# Designing a Minibinder Against an HMA Domain

## The target and its site

Our target was an HMA domain-containing protein from Pseudomonadota. Domains of this family typically bind metal ions through a pair of cysteines. The binder was a 93-residue helical minibinder. Nothing in this talk was made or tested in a laboratory: the structures and the effects on binding are all computed.

Target sequence: MQTLTLSIDGMTCMGCVSNITRVLTALPGVSQADVSKETASATLTFDETQQNAASFKQAIEDAGFDVRD

Starting binder sequence: SLFMRIVRAYAREYGEDPEEFARYLRENFSEEELDIIINMILADPNVTLPELVEALERKRGMPYSKARRKELFKAIRFLWAGIEIYMEELASQ

Here is the predicted structure of the unmutated complex.
Amino acid sequence: MQTLTLSIDGMTCMGCVSNITRVLTALPGVSQADVSKETASATLTFDETQQNAASFKQAIEDAGFDVRD
Amino acid sequence: SLFMRIVRAYAREYGEDPEEFARYLRENFSEEELDIIINMILADPNVTLPELVEALERKRGMPYSKARRKELFKAIRFLWAGIEIYMEELASQ
């Protein structure tokens, strides 16, 4: 299990938080996704043999949000 | 109107000029498109940004460019924030 924090722009609403959370937790290998509007970030706990940062970034961007570095 | 009630709720929460916020939203959406987005969010709080833009694309009859979709995602997120504030105000009455 690995932990990764991604900065996400554009979480202006709790509906936004819910959408990002659903998208991330639906990915195989993700055990936890803590999405925070207050800190503009998502912290993921995941199986690094199944997932990686690039796939998280792509899923978030496909959902209509922007990932910073 | 419902749109202006949403705009005023957003403006009150963030200390912003409601006419400026309304102008930003109207630069991105027609009156009919605003109605579509607002009603879809109220009807299904699990709706996604791509689904909302796809509904506008169906109405328009053609897809938006990738760059335009990103602008619309941003505008919808601000409108959504206003909807949530307005609904929270109603629930507190």

The site on the target combined a loop (Gly10, Thr12, Cys13), the helix that follows it (Met14 to Val23), and a second patch running from Asp62 to Asp66. The starting binder met it with two elements. A loop and the start of helix 4, residues 46 to 50, lay against target Asn19, Arg22 and the Ala63 to Phe65 stretch. Helix 5 supplied Lys70, Phe73, Arg77, Phe78, Trp80, Ala81 and Glu84. Of these, Arg77 made the most contacts, and Lys70 formed a salt bridge with target Asp66.

Each candidate was compared with the current lead, which at first was this starting design.

## Tyr14→Gln with Val47→His

This pair was predicted to render the binder about as potent as the current lead, so the starting design stayed in place. Binder residue 14, in helix 1, had no steady contact with the target before or after. Residue 47, in the loop, bonded to target Asn19 through its backbone, and His47 kept that bond. Since backbone bonds do not depend directly on the side chain, the tie is perhaps unsurprising.

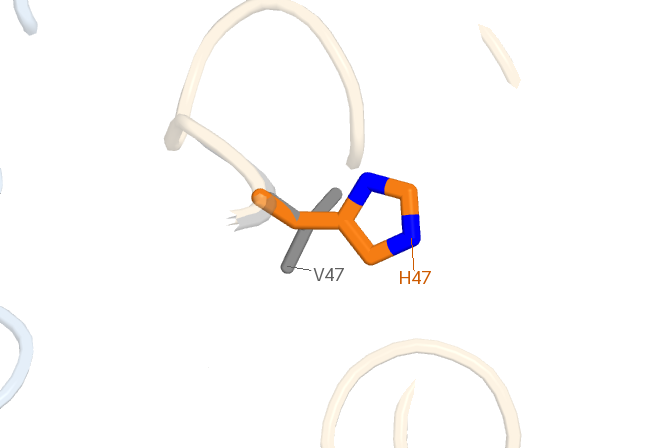
Close-up of Val47→His, with the old side chain in gray and the new one in orange; no target residue is close enough to be drawn. These views use one predicted model apiece and draw its polar contacts as dashes; the description keeps to bonds found in a majority of the models.

## Arg77→Asp

With this single change, the predicted association with the target seemed to deteriorate severely, and the lead was kept. Arg77, in helix 5, had reached the backbones of target Gly10 and Gly64 with its side chain and lain against Cys16 and Phe65. Asp77 gave no pose reliable enough to read. A likely reason is that Asp is shorter and carries the opposite charge, so it could not stand in for Arg.

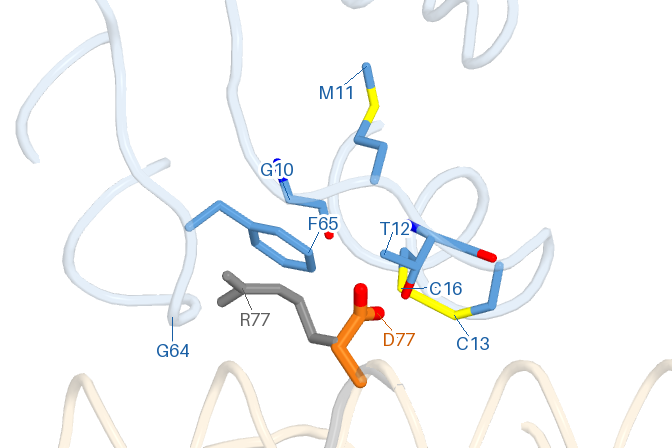
Close-up of Arg77→Asp, laid onto the earlier design's pose, near target Gly10, Thr12, Cys16, Gly64 and Phe65.

## Phe78→Asp

The computed interface of this candidate was likely better than that of the current lead, and Phe78→Asp was carried forward. Phe78, in helix 5, had rested on target Thr12, whereas Asp78 only grazed it. The contacts therefore do not explain the gain. It may be that a large greasy ring earned little beside a small polar residue.

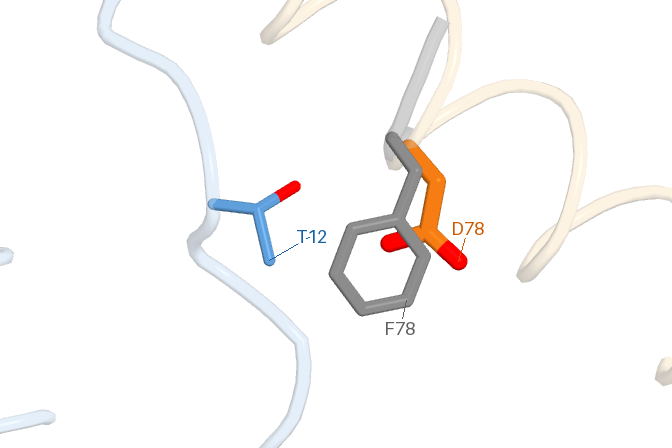
Close-up of Phe78→Asp beside target Thr12.

## Tyr14→Lys with Thr48→Phe and Glu84→Asp

Together these changes were predicted to render the binder more potent than the current lead, and all three were carried forward. Loop residue Thr48 had made only glancing contact with target Asn19 and Arg22; Phe48 covered both, along with Val23 and Ala63. In helix 5, Asp84 kept a side-chain bond to the backbone of Met14 but gave up the one to Gly15. Lys14 had no steady contact. Nearby, binder Asn46 exchanged its side-chain bond to Arg22 for one to Ser18, and Leu49 gained a backbone bond to Asn19. The larger surface of Phe48 is a plausible contributor, but the three changes were not separated.

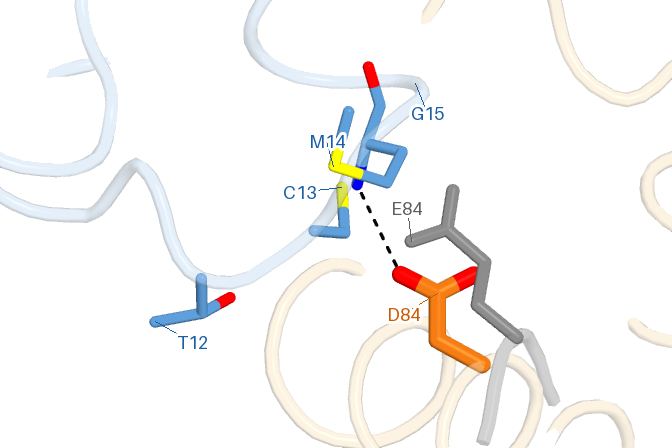
Close-up of Glu84→Asp near target Thr12, Cys13, Met14 and Gly15.

## Asp17→Ser with Pro50→Asn

With this pair, the predicted association seemed to improve again, and both changes joined the lead. Residue 17 sat in a loop away from the target before and after. Residue 50, in helix 4, had touched target Ala63 as Pro; as Asn it made a side-chain hydrogen bond to the backbone of Asp62. Pro has no side-chain group for such a bond, which may account for some of the gain, though the pair was tried only together.

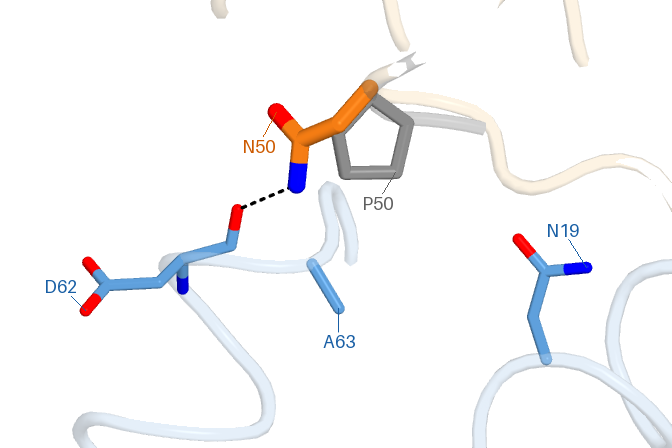
Close-up of Pro50→Asn near target Asn19, Asp62 and Ala63.

## Phe73→Arg with Ala81→Asn and Asp84→Tyr

The computed interface of this triple change was likely far worse than that of the current lead, which stayed as it was. All three positions lie in helix 5. Phe73 had covered target Gly64, Ala81 had sat against Thr12, and Asp84 had bonded to the backbone of Met14. No dependable placement emerged for the replacements. All three were bulkier than the originals, so crowding is one possible cause, but the changes cannot be told apart.

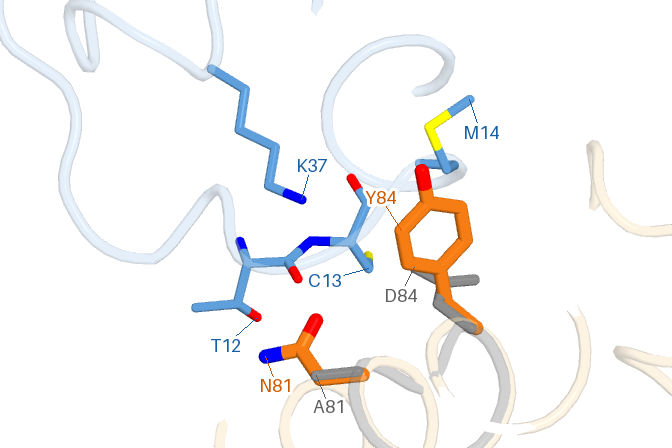
Close-up of Asp84→Tyr and Ala81→Asn, laid onto the earlier design's pose, near target Thr12, Cys13, Met14 and Lys37.

## Phe73→Leu with Arg77→Ser

This pair was predicted to render the binder much less potent than the current lead, and it was dropped. Leu73 still covered target Gly64. Ser77 kept only the backbone bond to Thr12, losing the side-chain bonds to Gly10 and Gly64 and the contacts with Cys16 and Phe65. Contacts from binder Asn46, Leu49 and Ala81 also fell away. Ser is probably too short to do Arg's work here, although the Phe73 change may have contributed.

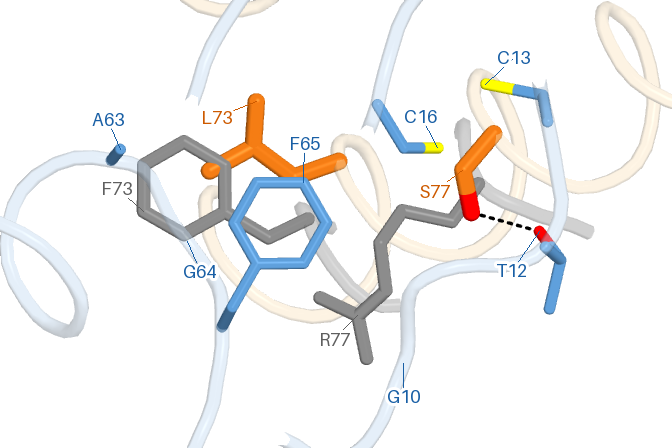
Close-up of Arg77→Ser and Phe73→Leu near target Gly10, Thr12, Cys16, Gly64 and Phe65.

## Phe48→Gln with Leu49→Glu

With these changes, the predicted association seemed to deteriorate sharply, so the lead held. Phe48 had covered target Asn19, Arg22 and Val23, while Leu49 had nestled against Gly64 and Phe65. The model could not place either new side chain with confidence. Both swaps put polar groups where greasy ones had been, which probably suited these surfaces poorly.

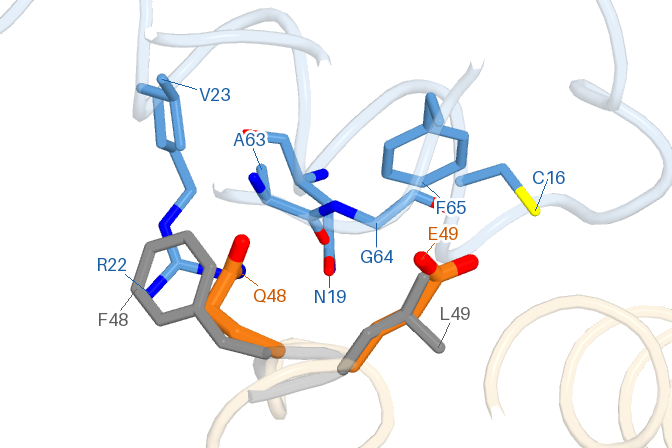
Close-up of Leu49→Glu and Phe48→Gln, laid onto the earlier design's pose, near target Asn19, Arg22, Val23, Gly64 and Phe65.

## Lys70→Leu with Arg77→Asn and Asp84→Asn

The computed interface here was likely far worse than that of the current lead, which was retained. In helix 5, Lys70 had paired with target Asp66, Arg77 had gripped the backbones of Gly10 and Gly64, and Asp84 had bonded to that of Met14. The new contacts were too uncertain to read. Each change removed a charge, a likely handicap, but the share owed to each is unknown.

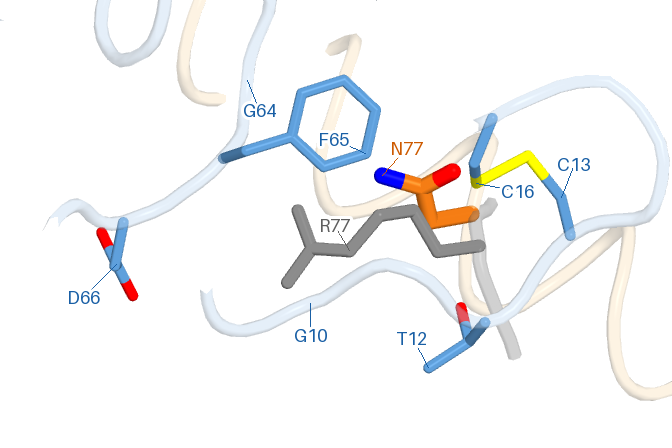
Close-up of Arg77→Asn near target Gly10, Thr12, Cys16, Gly64, Phe65 and Asp66.

## Val47→Ile with Phe48→Trp

This pair was predicted to render the binder about as potent as the current lead, so the lead did not change. Ile47 kept the backbone bond to target Asn19, and Trp48 covered the same Asn19, Arg22 and Val23 that Phe48 had. Both residues at 48 are large and aromatic, which fits the similar result.

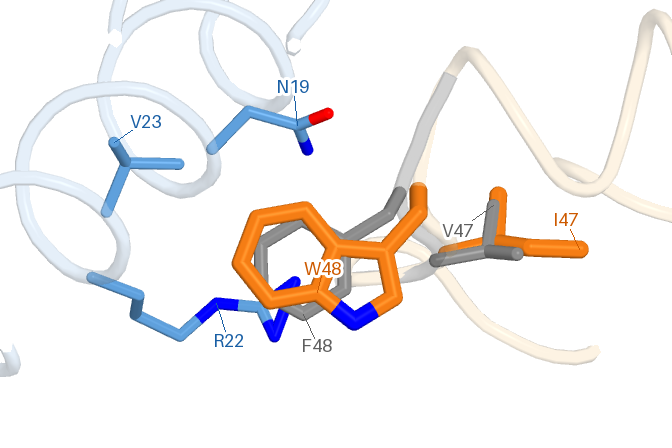
Close-up of Phe48→Trp and Val47→Ile near target Asn19, Arg22 and Val23.

## Phe48→Arg with Phe73→Ile

With this pair, the predicted association seemed to deteriorate greatly, and the lead stayed. Phe48 had lain over target Asn19, Arg22 and Val23, and Phe73 over Gly64. Neither replacement could be positioned reliably. Arg48 would bring a positive charge close to target Arg22, and that repulsion may have hurt, though Ile73 could share the blame.

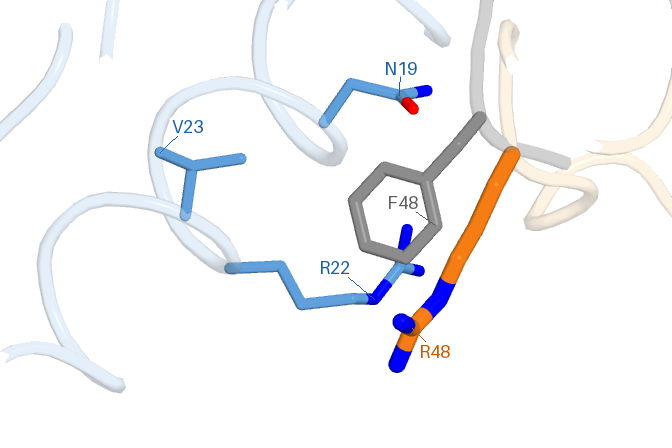
Close-up of Phe48→Arg near target Asn19, Arg22 and Val23.

## Phe48→Thr with Leu49→Asn

The computed interface was likely far worse than that of the current lead, and neither change was kept. The first returned residue 48 to its original Thr, which had barely engaged the target. The second replaced the Leu that had sat against target Gly64 and Phe65. The new contacts were unresolved. Two smaller or more polar side chains probably left less greasy surface to cover the site.

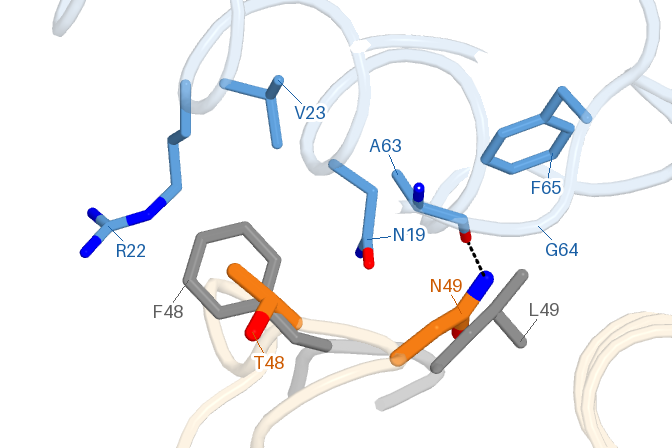
Close-up of Leu49→Asn and Phe48→Thr near target Asn19, Arg22, Val23, Gly64 and Phe65.

## Leu49→Phe

This single change was predicted to render the binder much less potent than the current lead, which therefore stood. Phe49 kept its backbone bond to target Asn19 and touched Gly15, Cys16 and Phe65, but left Gly64. Meanwhile, Asn46 lost its bonds to Ser18 and Arg22, and Val47 lost its bond to Asn19. The larger ring may have pushed the neighboring loop out of place.

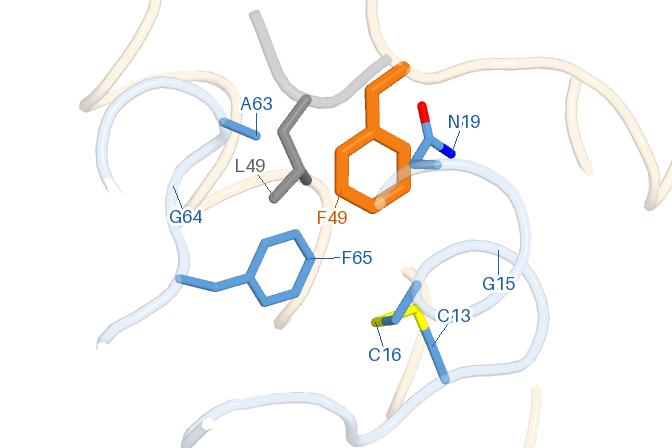
Close-up of Leu49→Phe near target Gly15, Cys16, Asn19, Gly64 and Phe65.

## Leu49→Tyr with Phe73→Ser and Arg77→Met

With these three changes, the predicted association seemed to deteriorate heavily, and the lead was unchanged. They replaced the Leu and Phe that had flanked target Gly64 and the Arg that had bonded to its backbone. No trustworthy contacts could be assigned afterward. Met, being uncharged, probably could not replace Arg's hydrogen bonds, but the other two changes may matter as much.

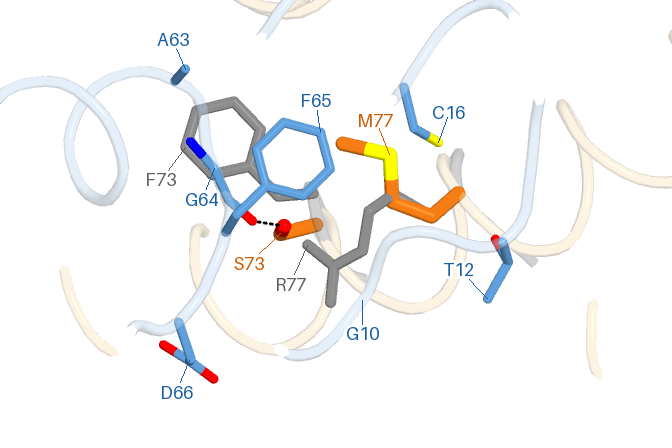
Close-up of Arg77→Met and Phe73→Ser near target Gly10, Thr12, Cys16, Gly64 and Phe65.

## Phe48→Gly with Arg77→Lys

The computed interface was likely far worse than that of the current lead, so the pair was set aside. Lys77 preserved the positive charge and the bonds to target Gly10, Gly64 and Thr12, losing only the packing on Gly10. Gly48 merely brushed Asn19 and Arg22, and Leu49 came away from Gly64. With no side chain to cover the site, Gly48 is a plausible culprit, but Lys77 was not tested alone.

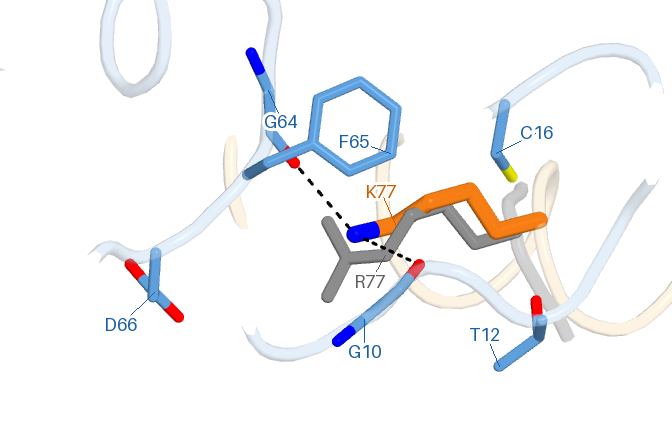
Close-up of Arg77→Lys near target Gly10, Thr12, Cys16, Gly64, Phe65 and Asp66.

## Phe73→Tyr with Asp84→Phe

This pair was predicted to render the binder much less potent than the current lead, and it went no further. Tyr73 still covered target Gly64. Phe84 rested on Met14 but lost the contact with Cys13 and the bond to Met14's backbone. Phe's side chain cannot form that bond, which may explain part of the drop.

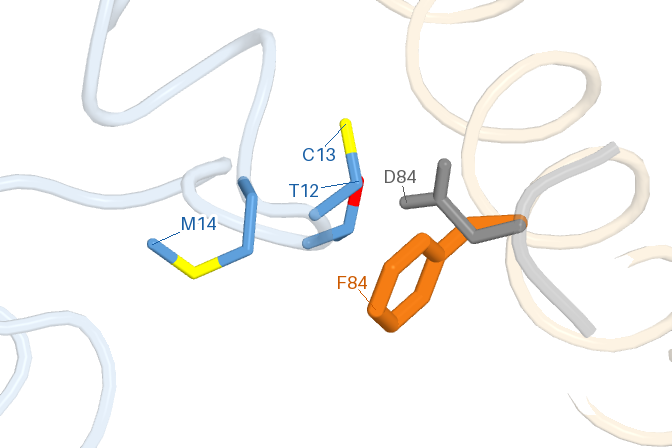
Close-up of Asp84→Phe near target Thr12, Cys13 and Met14.

## Phe48→Ile with Ala81→Thr and Asp84→Glu

With this trio, the predicted association seemed to deteriorate markedly, and the lead remained. There were local gains: Thr81 bonded to target Thr12, and Glu84 reached the backbones of both Met14 and Gly15. But Ile48 kept only Asn19, and bonds from Asn50 to Asp62 and from Arg77's backbone to Thr12 disappeared. The smaller Ile probably covered the site less well than Phe, though the trio cannot be untangled.

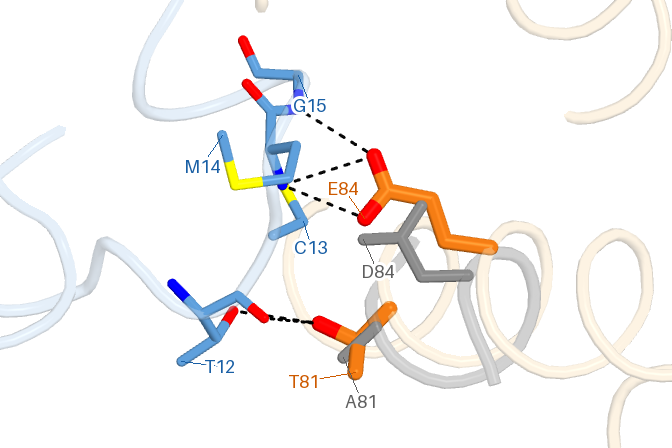
Close-up of Asp84→Glu and Ala81→Thr near target Thr12, Cys13, Met14 and Gly15.

## Asn46→Gly with Phe48→Leu

The computed interface was likely worse than that of the current lead, and the lead was kept. Gly46 retained the backbone bond to target Arg22 but, lacking a side chain, lost the bond to Ser18. Leu48 still covered Asn19 and Arg22 but no longer Val23. Either loss could have contributed.

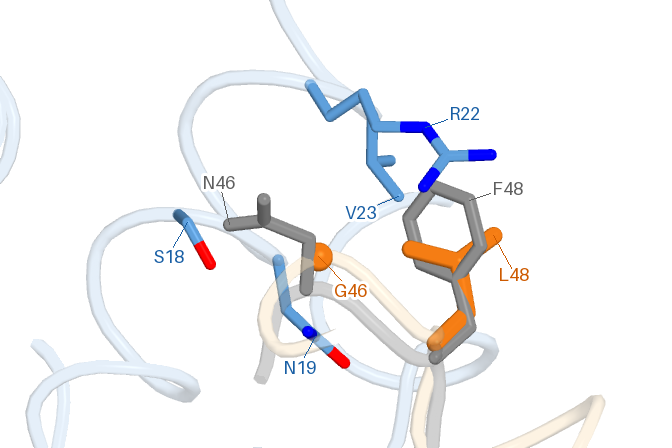
Close-up of Phe48→Leu and Asn46→Gly near target Ser18, Asn19, Arg22 and Val23.

## The overall best

The best design combined Tyr14→Lys, Asp17→Ser, Thr48→Phe, Pro50→Asn, Phe78→Asp and Glu84→Asp. It was predicted to bind far better than the starting design.

Final binder sequence: SLFMRIVRAYAREKGESPEEFARYLRENFSEEELDIIINMILADPNVFLNELVEALERKRGMPYSKARRKELFKAIRDLWAGIDIYMEELASQ

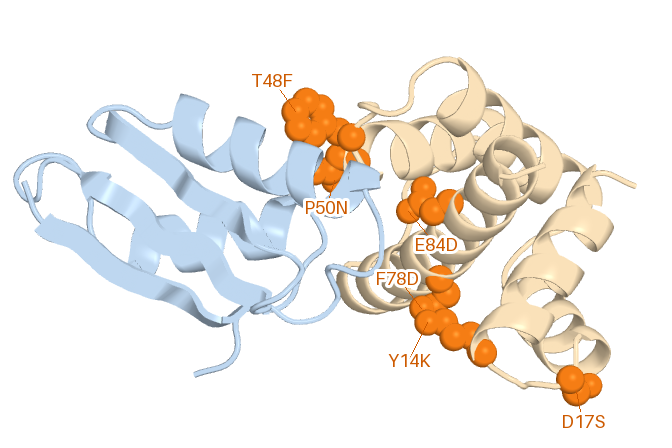
The whole final complex, with the target in pale blue, the binder in pale orange, and the side chains that differ from the start as orange spheres.

## What this target wants from a binder

The predictions favored a long, positively charged Arg at 77, reaching the backbones of target Gly10 and Gly64. Asp failed there on its own; Ser, Asn, Met and Lys appeared only in losing combinations, so Lys remains open. They also favored Leu at 49, against Gly64 and Phe65. Even Phe alone was too much, and polar replacements fared badly in company.

At 48, a large aromatic looked best over Asn19, Arg22 and Val23. Phe and Trp ranked alike, while smaller, polar or charged choices came with losses, always alongside other changes. Position 47 tolerated Val, His or Ile, consistent with its backbone bond to Asn19.

More tentatively, the predictions supported Asn at 46 and 50 for hydrogen bonds, Lys at 70 to pair with Asp66, Phe at 73 over Gly64, and small Ala at 81 beside Thr12. At 84, an acid able to bond to Met14's backbone seemed preferable to Tyr, Phe or Asn; Asp and Glu were never compared in isolation. Trp80, against Cys13 and Gly15, was never varied. At 78, Asp outdid Phe, a reminder that more contact was not always predicted to mean better binding.